The target is bacterial large ribosomal subunit protein bL21.

Target sequence: MYAVVKTGGKQYRVSAGTKIKVEQLPVDVGAEVTLDQVLMIAEDGSVKLGTPLLSGAAVKAKVLSQGRGDKVNIFKMRRRKHYRKSQGHRQNFTELEITGIAG

Starting nanobody, numbered sequentially along its chain: DVQLVESGGGLVQPGGSLRLSCAASGFTSSIASMGWFRQAPGKEREFIGAIIISLGIRYYAVSEKGRFTISRDNSKNTLYLQMNSLRPEDTAVYYCAALLDADKKFLPENFDYWGQGTLVTVSS

Structure prediction before any mutation:
């Protein structure tokens, strides 16, 4: 059994136990959250497709960690003529473990 | 500016259900999250739950034990709180709130806009 969920403009194929990294959430490690933008659910020969989202479907997850997309600051310890700023891919993130799929 | 107007409060018997609505108007595209709080007499304002709008993620305080469901109608800019199996302890003023900064935790002091509140009384 797996689902495809959408969050932060990205799609994730998930099953119970899957770990994903999403846009930072303002919640503590260990918190339970619900992802409500479910595009599809598949279970042994059966597929439910949303149009575009499945109404009433939800994916539950637990916050495993809060990651740091800003650890690149080590470059700033170098001489000024070598400093470089690139911020396009250094976003904070939250790691989630999928605990259940409903719908 | 954002304006929030709650409705649907009233008197309900224990074990009953009630659905609160919060109509949002103004610069609603600036809202990162919307949530529900409540405040019983003599108590601090208590977080119920929130929707992180851009992510499609809902988060609930553990204390409600699954009796409350938050939903949102994007086409009407309306947040709902469905409350089931109501108890006298749920008697409080219920507030809708909007949070503009996606990085802030769901603490009352972090929310930028508040409704006036709607009273829910659970009593026989």
């Amino acid at each position: 059994m797996y689902a495809v969920v959408k969050t932060g403009g990205k799609q994730y194929r998930v099953s119970a136990g899957t770990k994903i990294k999403v846009e930072q959430l303002p919640v503590d490690v260990g918190a339970e959250v619900t992802l409500d933008q479910v595009l599809m659910i598949a279970e042994d020969g059966s597929v439910k497709l949303g149009t575009p989202l499945l109404s009433g479907a939800a994916v539950k997850a637990k916050v495993l960690s809060q990651g740091r997309g800003d650890k690149v600051n080590i470059f700033k310890m170098r001489r000024r003529k070598h400093y470089r700023k690139s911020q396009g891919h250094r976003q904070n993130f939250t790691e989630l473990e999928i605990t259940g799929i409903a719908g | 500016d954002v304006q929030l107007v709650e409705s649907g409060g009233g008197l309900v018997q224990p074990g009953g259900s009630l659905r609160l609505s919060c109509a949002a108007s103004g610069f609603t595209s600036s809202i990162a999250s919307m949530g529900w709080f409540r405040q019983a007499p003599g108590k601090e304002r208590e977080f119920i739950g929130a929707i992180i709008i851009s992510l499609g993620i809902r988060y609930y305080a553990v204390s409600e034990k699954g009796r409350f469901t938050i939903s949102r109608d994007n086409s009407k800019n309306t947040l709902y709180l469905q409350m089931n199996s109501l108890r006298p302890e749920d008697t409080a003023v219920y507030y809708c709130a909007a949070l503009l900064d996606a990085d802030k935790k769901f603490l009352p002091e972090n929310f930028d806009y508040w409704g006036q509140g709607t009273l829910v009384t659970v009593s026989s």

Each effect below rests on a modelled interface, so structures and outcomes alike are computed, not measured.

## Mutant 1: Leu55Asn, Lys105Leu

The starting nanobody serves as the reference, the best design so far. Its Leu55 lies against target Glu23 and makes a backbone hydrogen bond to target Thr7, while its Lys105 forms a salt bridge with target Asp28. With Leu55Asn and Lys105Leu, binding is expected to decrease sharply. The mutant cannot be placed reliably on the target. Leucine cannot form a salt bridge, and asparagine offers less nonpolar surface, so either replacement may contribute.

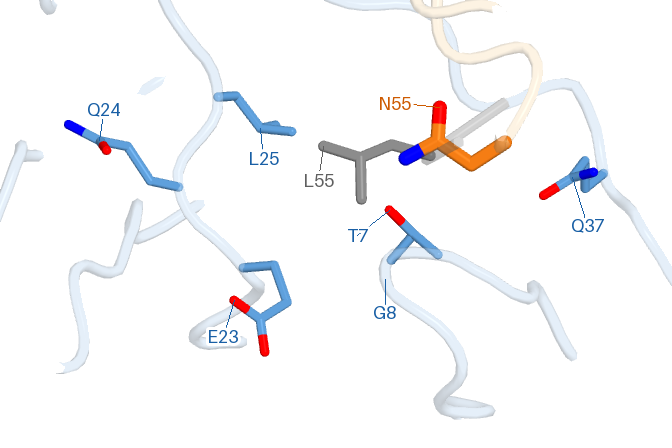
Leu55Asn near target Thr7 and Glu23, with the old side chain gray, the new one orange and target residues blue. Throughout, dashed lines are the polar contacts of just the one model drawn; the text goes by what most predictions agree on, which may be fewer bonds.

## Mutant 2: Leu55Phe, Arg58Lys, Phe106Arg

Besides Leu55, this mutant alters Arg58, which pairs backbones with target Thr34 and forms a salt bridge with target Asp36, and Phe106, which rests on target Pro26. It looks like a far worse binder than the reference in the prediction. Its position is uncertain, but a charged arginine is plausibly a poor substitute for an aromatic ring against proline.

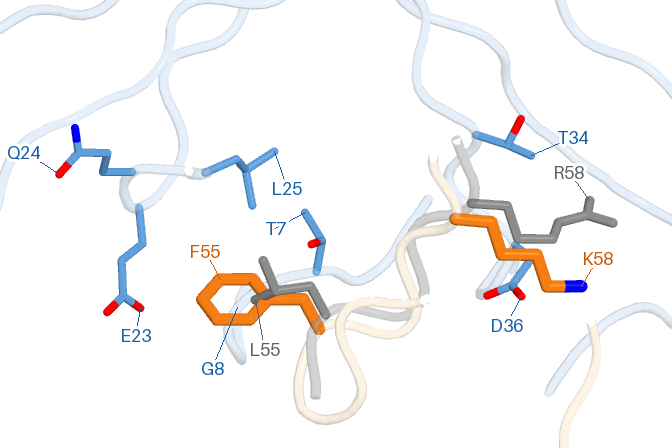
Leu55Phe and Arg58Lys near target Glu23, Thr34 and Asp36.

## Mutant 3: Ile57Thr, Arg58His

Binder Ile57 touches target Leu25 and Val33, next to the salt bridge made by binder Arg58. The predicted binding call for Ile57Thr with Arg58His is a large loss. No dependable arrangement emerges. Threonine probably suits the hydrophobic patch less well, and histidine is usually uncharged.

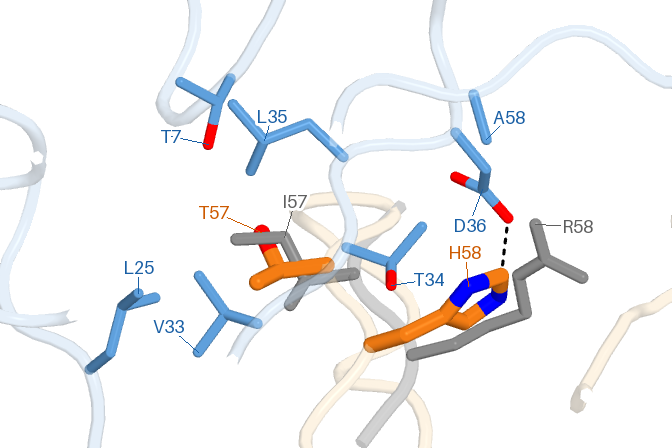
Ile57Thr and Arg58His near target Leu25, Val33 and Asp36.

## Mutant 4: Ile57Tyr, Asp103Tyr, Pro108Glu

In the binder, Ile57 sits on that same patch, Asp103 grazes target Pro26, and Pro108 has no lasting contact. Here the three replacements raise predicted binding, and all are carried forward in the new reference.

Tyr57 hydrogen-bonds to target Thr7 and fits against target Thr7, Leu25, Val33, Leu35 and Leu96. Its ring probably fills the hydrophobic site more fully while its hydroxyl finds a polar partner. Tyr103 also gains contact, with target Gln24, whereas Glu108 stays clear. Tyr57 offers the strongest explanation, although its effect is not isolated.

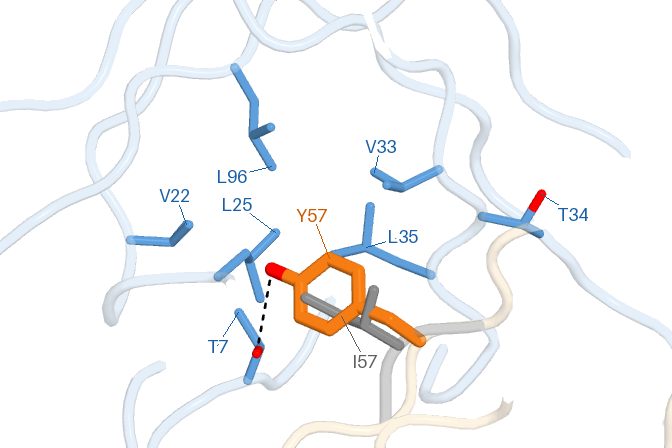
Ile57Tyr among target Thr7, Leu25, Val33, Leu35 and Leu96.

## Mutant 5: Ile52Leu, Leu55Tyr

Binder Ile52 rests on target Pro26, and binder Leu55 on target Glu23. Once Ile52Leu and Leu55Tyr are introduced, binding is expected to fall far below that of the reference. Both positions keep their partners, and Tyr55 even adds target Gly8, so the contacts do not explain the loss.

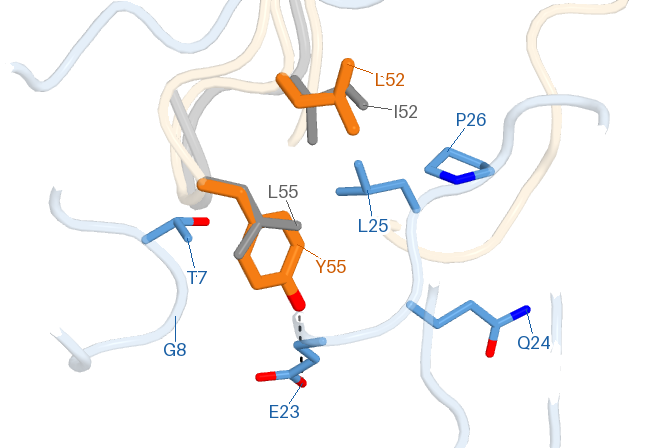
Leu55Tyr and Ile52Leu near target Gly8, Glu23 and Pro26.

## Mutant 6: Tyr57Asn, Arg58Tyr, Tyr59Asn

Binder Tyr57 occupies the hydrophobic site, Arg58 engages target Thr34 and Asp36, and Tyr59 covers target Val27, Ala31 and Val33. As modelled, the triple mutant looks like a much worse binder.

The nanobody shifts: Tyr58 takes over the site beside target Thr7, and Asn59 pairs backbones with target Thr34, as though the strand had slipped by one residue. Binder Leu55 and Tyr60 gain contacts, but these apparently cannot offset losing both the salt bridge and binder Gly56's backbone hydrogen bond to target Asp36.

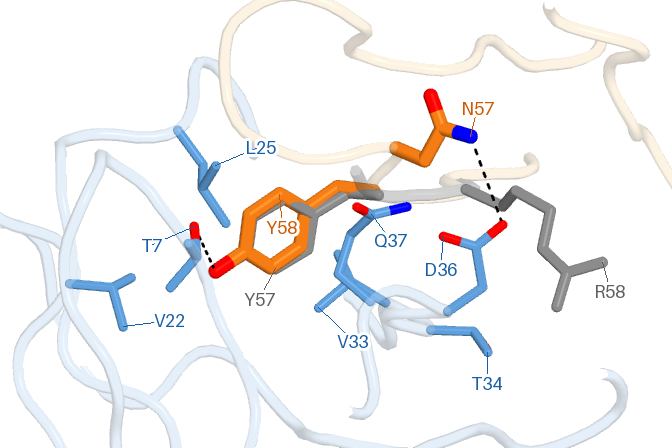
Tyr57Asn and Arg58Tyr near target Thr7, Leu25, Thr34 and Asp36.

## Mutant 7: Leu55His, Gly56His, Tyr59Phe

These replacements affect Leu55 beside target Glu23, Gly56 on the backbone of target Asp36, and Tyr59 over target Val27. The computed binding call is a heavy loss. The resulting complex is too uncertain to interpret. Histidine may crowd the space glycine leaves free, and the conservative Tyr59Phe cannot be judged separately.

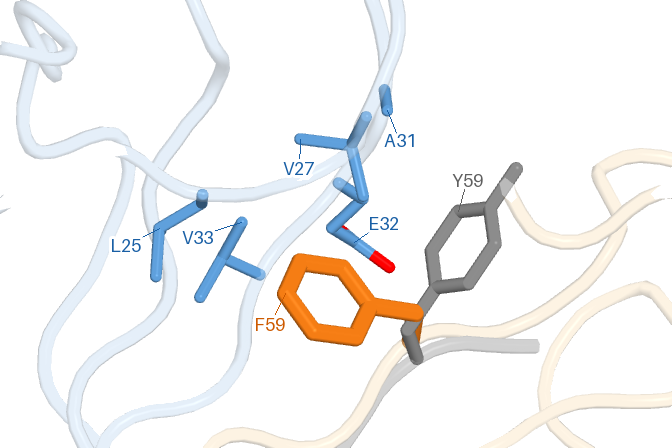
Tyr59Phe near target Val27, Ala31 and Val33.

## Mutant 8: Ile52Val, Tyr59Ser, Ala102Gly

Binder Ile52 presses on target Pro26, which binder Ala102 only brushes, and Tyr59 covers the patch around target Val27. Here Ile52Val, Tyr59Ser and Ala102Gly lower predicted binding greatly. No clear placement is found. All three residues shrink, so lost nonpolar contact is a likely cause.

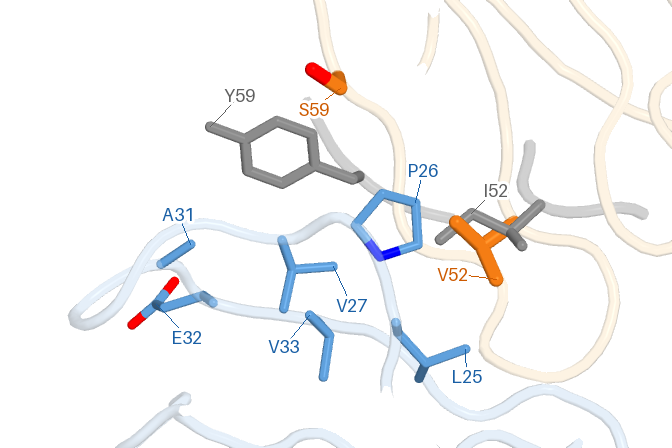
Ile52Val and Tyr59Ser near target Pro26, Val27 and Val33.

## Mutant 9: Tyr57Leu, Arg58Pro, Lys105Asp

Binder Tyr57 bonds to target Thr7, while binder Arg58 and Lys105 pair with target Asp36 and Asp28. With all three replaced, binding is expected to decrease steeply. The new contacts are unknown, but each replacement is suspect. Leucine lacks the hydroxyl, proline lacks the backbone NH used in strand pairing, and aspartate would face a like charge.

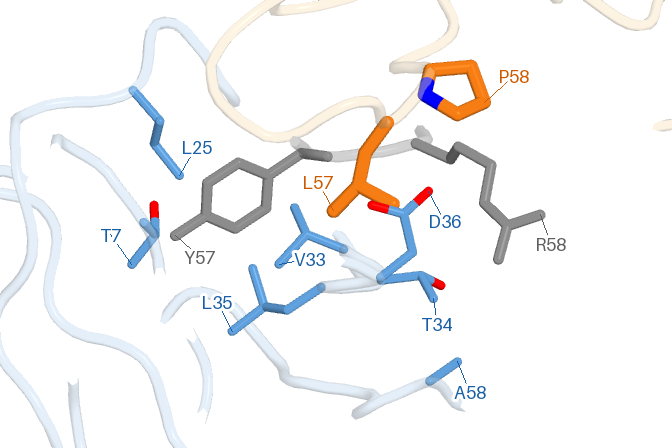
Tyr57Leu and Arg58Pro near target Thr7, Thr34 and Asp36.

## Mutant 10: Met34Glu, Tyr57Ile, Ala102Pro

In the binder, Met34 has no regular target partner, Tyr57 fills the hydrophobic site, and Ala102 skims target Pro26. The mutant looks like a worse binder than the reference in the prediction.

Ile57 touches target Leu25, Val33 and Leu35 but loses target Thr7 and Leu96, while binder Ile52 gains target Leu25. Glu34 and Pro102 have the same contact pattern as their predecessors. This suggests that isoleucine does only part of tyrosine's job.

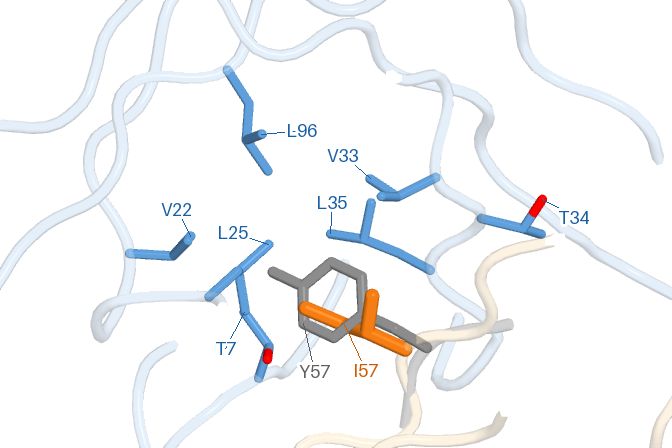
Tyr57Ile among target Thr7, Leu25, Val33 and Leu96.

## Mutant 11: Tyr57Ala, Tyr103Asn

This pair removes the binder's rings from the hydrophobic site and from target Gln24. The predicted binding call is a large loss. Ala57 and Asn103 make only glancing contacts, although binder Leu55 now reaches target Leu25. A methyl group probably leaves most of the site at position 57 empty.

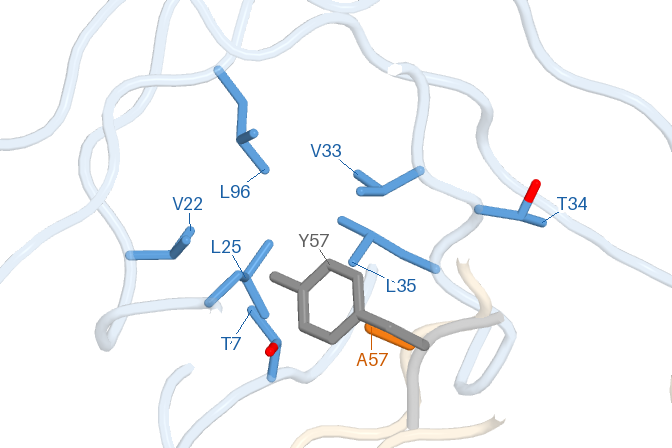
Tyr57Ala among target Thr7, Leu25, Val33 and Leu35.

## Mutant 12: Leu55Tyr, Phe106Asp

Binder Leu55 and Phe106 lie against target Glu23 and Pro26, respectively. Here Leu55Tyr with Phe106Asp lowers computed binding severely. The nanobody has no well-defined position. Aspartate removes a ring and may be repelled by target Asp28, though Leu55Tyr, shared with mutant 5, could also be responsible.

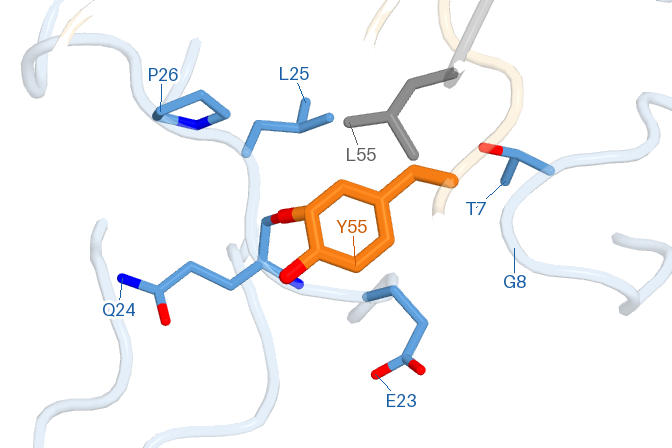
Leu55Tyr near target Thr7, Gly8 and Glu23.

## Mutant 13: Ile52Tyr, Tyr103Ser, Lys105Asp

The three original binder residues meet one target loop, at Pro26, Gln24 and Asp28, respectively. Once they are replaced, binding is expected to drop far below that of the reference. The geometry is unreliable, so crowding at 52, lost contact at 103 and repulsion at 105 remain only possibilities.

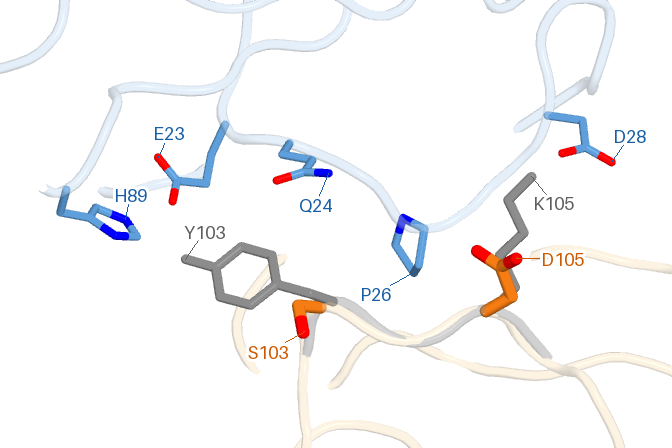
Tyr103Ser and Lys105Asp, laid onto the earlier design's pose, near target Gln24, Pro26 and Asp28.

## Mutant 14: Arg58Ser, Tyr103Ser

Binder Arg58 engages target Thr34 and Asp36, and binder Tyr103 leans on target Gln24. The double serine mutant looks like a far worse binder when modelled. Ser58 keeps the backbone hydrogen bond but loses the salt bridge, and Ser103 merely brushes target Pro26. Backbone pairing apparently needs support from one or both original side chains.

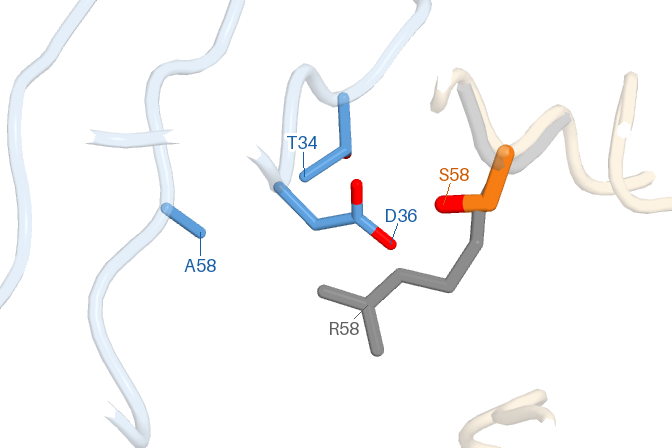
Arg58Ser near target Thr34 and Asp36.

## Mutant 15: Tyr57Asn, Tyr59Trp, Tyr103His

These binder tyrosines contact the target around Leu25, Val27 and Gln24, respectively. The computed binding call for replacing all three is a major loss. No trustworthy complex results. Small, polar asparagine probably serves the hydrophobic site poorly, but the other replacements may also contribute.

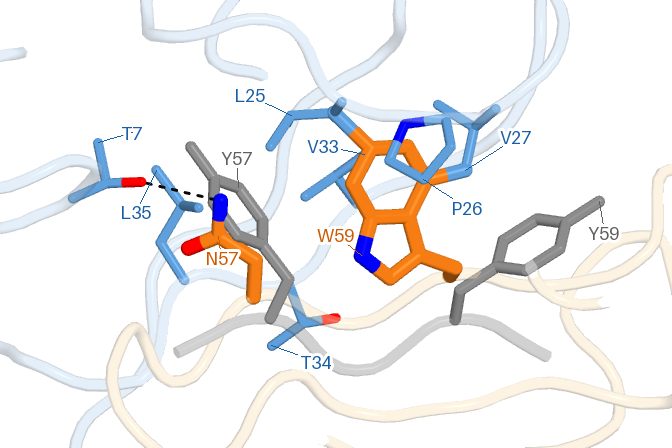
Tyr57Asn and Tyr59Trp near target Leu25, Val27 and Val33.

## Mutant 16: Ile52Val, Leu55Thr, Arg58Asn

Binder Ile52, Leu55 and Arg58 meet target Pro26, Glu23 and Asp36, respectively. Here shortening all three lowers predicted binding greatly. The binding mode is unresolved, but reduced packing and a missing positive charge are plausible causes.

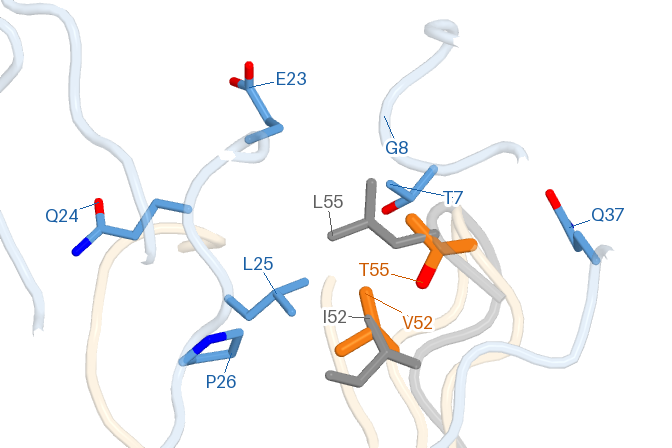
Leu55Thr and Ile52Val near target Thr7, Glu23 and Pro26.

## Mutant 17: Ser54Arg, Ala102Pro

Binder Ser54 makes no persistent contact, and Ala102 just reaches target Pro26. With Ser54Arg and Ala102Pro, binding is expected to increase, and this mutant becomes the reference.

Arg54 forms a salt bridge with target Glu23, the likeliest source of the gain, even though binder Tyr103 loses its hold on target Gln24. Pro102 still only grazes target Pro26. It may stiffen CDR3, but its own effect is not separated here or in mutant 10.

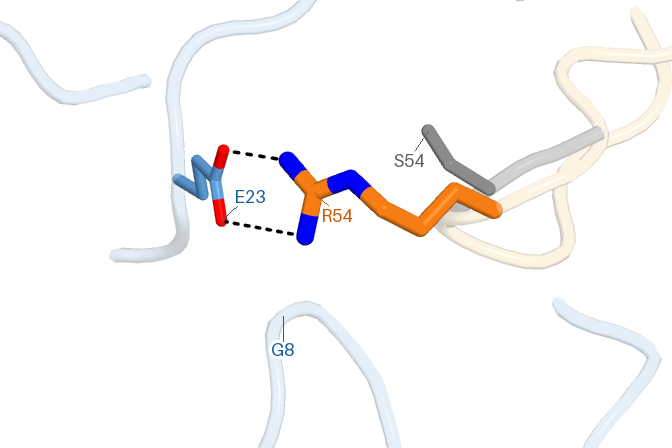
Ser54Arg near target Gly8 and Glu23.

## Mutant 18: Met34Glu, Leu99Ile, Leu107Glu

None of binder Met34, Leu99 and Leu107 touches the target consistently. In the prediction, the mutant looks like a better binder than the reference, and all three replacements are kept. The new residues also lack steady contact with the target, so the interface offers no direct explanation.

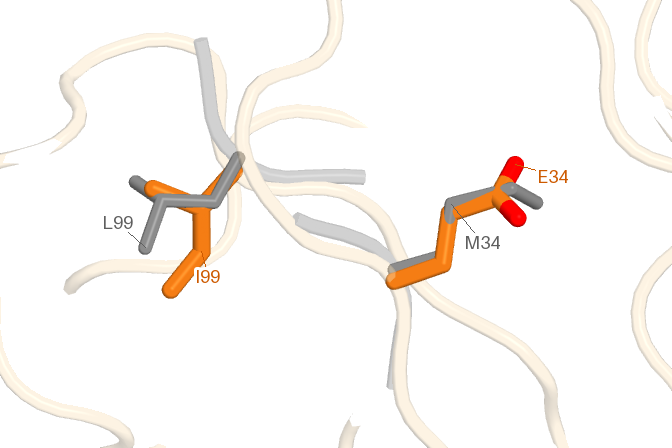
Met34Glu and Leu99Ile, with no target residue close enough to be drawn.

## What the target favors

Mutant 18 is the best design overall and is predicted to bind far better than the starting nanobody. It combines Ile57Tyr, Asp103Tyr and Pro108Glu from mutant 4, Ser54Arg and Ala102Pro from mutant 17, and its own Met34Glu, Leu99Ile and Leu107Glu. Its interface is modelled with confidence, and binder Tyr103 again rests on target Gln24.

Final sequence: DVQLVESGGGLVQPGGSLRLSCAASGFTSSIASEGWFRQAPGKEREFIGAIIIRLGYRYYAVSEKGRFTISRDNSKNTLYLQMNSLRPEDTAVYYCAAILDPYKKFEEENFDYWGQGTLVTVSS

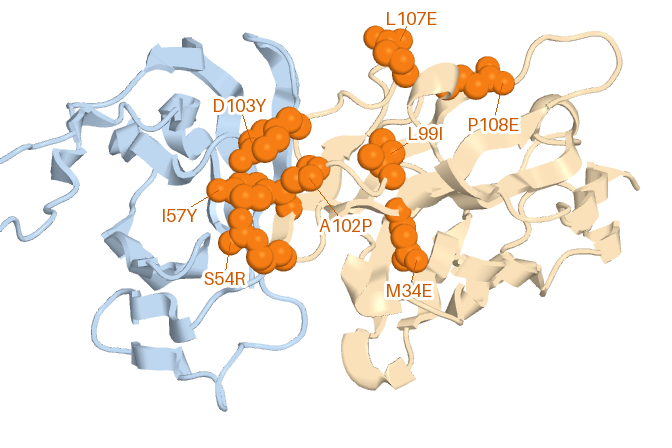
The final complex, with the target pale blue, the binder pale orange and side chains that differ from the start as orange spheres.

The predictions favor a binder whose CDR2 runs along a target strand, with the backbones of binder Gly56 and Arg58 bonded to target Asp36 and Thr34. At binder position 57 they favor tyrosine, which both covers the target's hydrophobic site of Leu25, Val33, Leu35 and Leu96 and hydrogen-bonds to its Thr7.

Around this center, they favor aliphatic side chains at binder positions 52 and 55 and aromatic rings at 59, 103 and 106, spread over the target segment from Glu23 to Ala31. Positive charges complete the interface, with binder Arg54, Arg58 and Lys105 facing target Glu23, Asp36 and Asp28, respectively.

The predictions argue against small residues at 57, removing or reversing those positive charges, and trading the contacting rings for polar side chains. Every mutant that alters Ile52 or Leu55 also fares poorly, even when the replacement is conservative. Because all replacements come in groups, these preferences are inferences from recurring patterns, and none is established for a single position alone.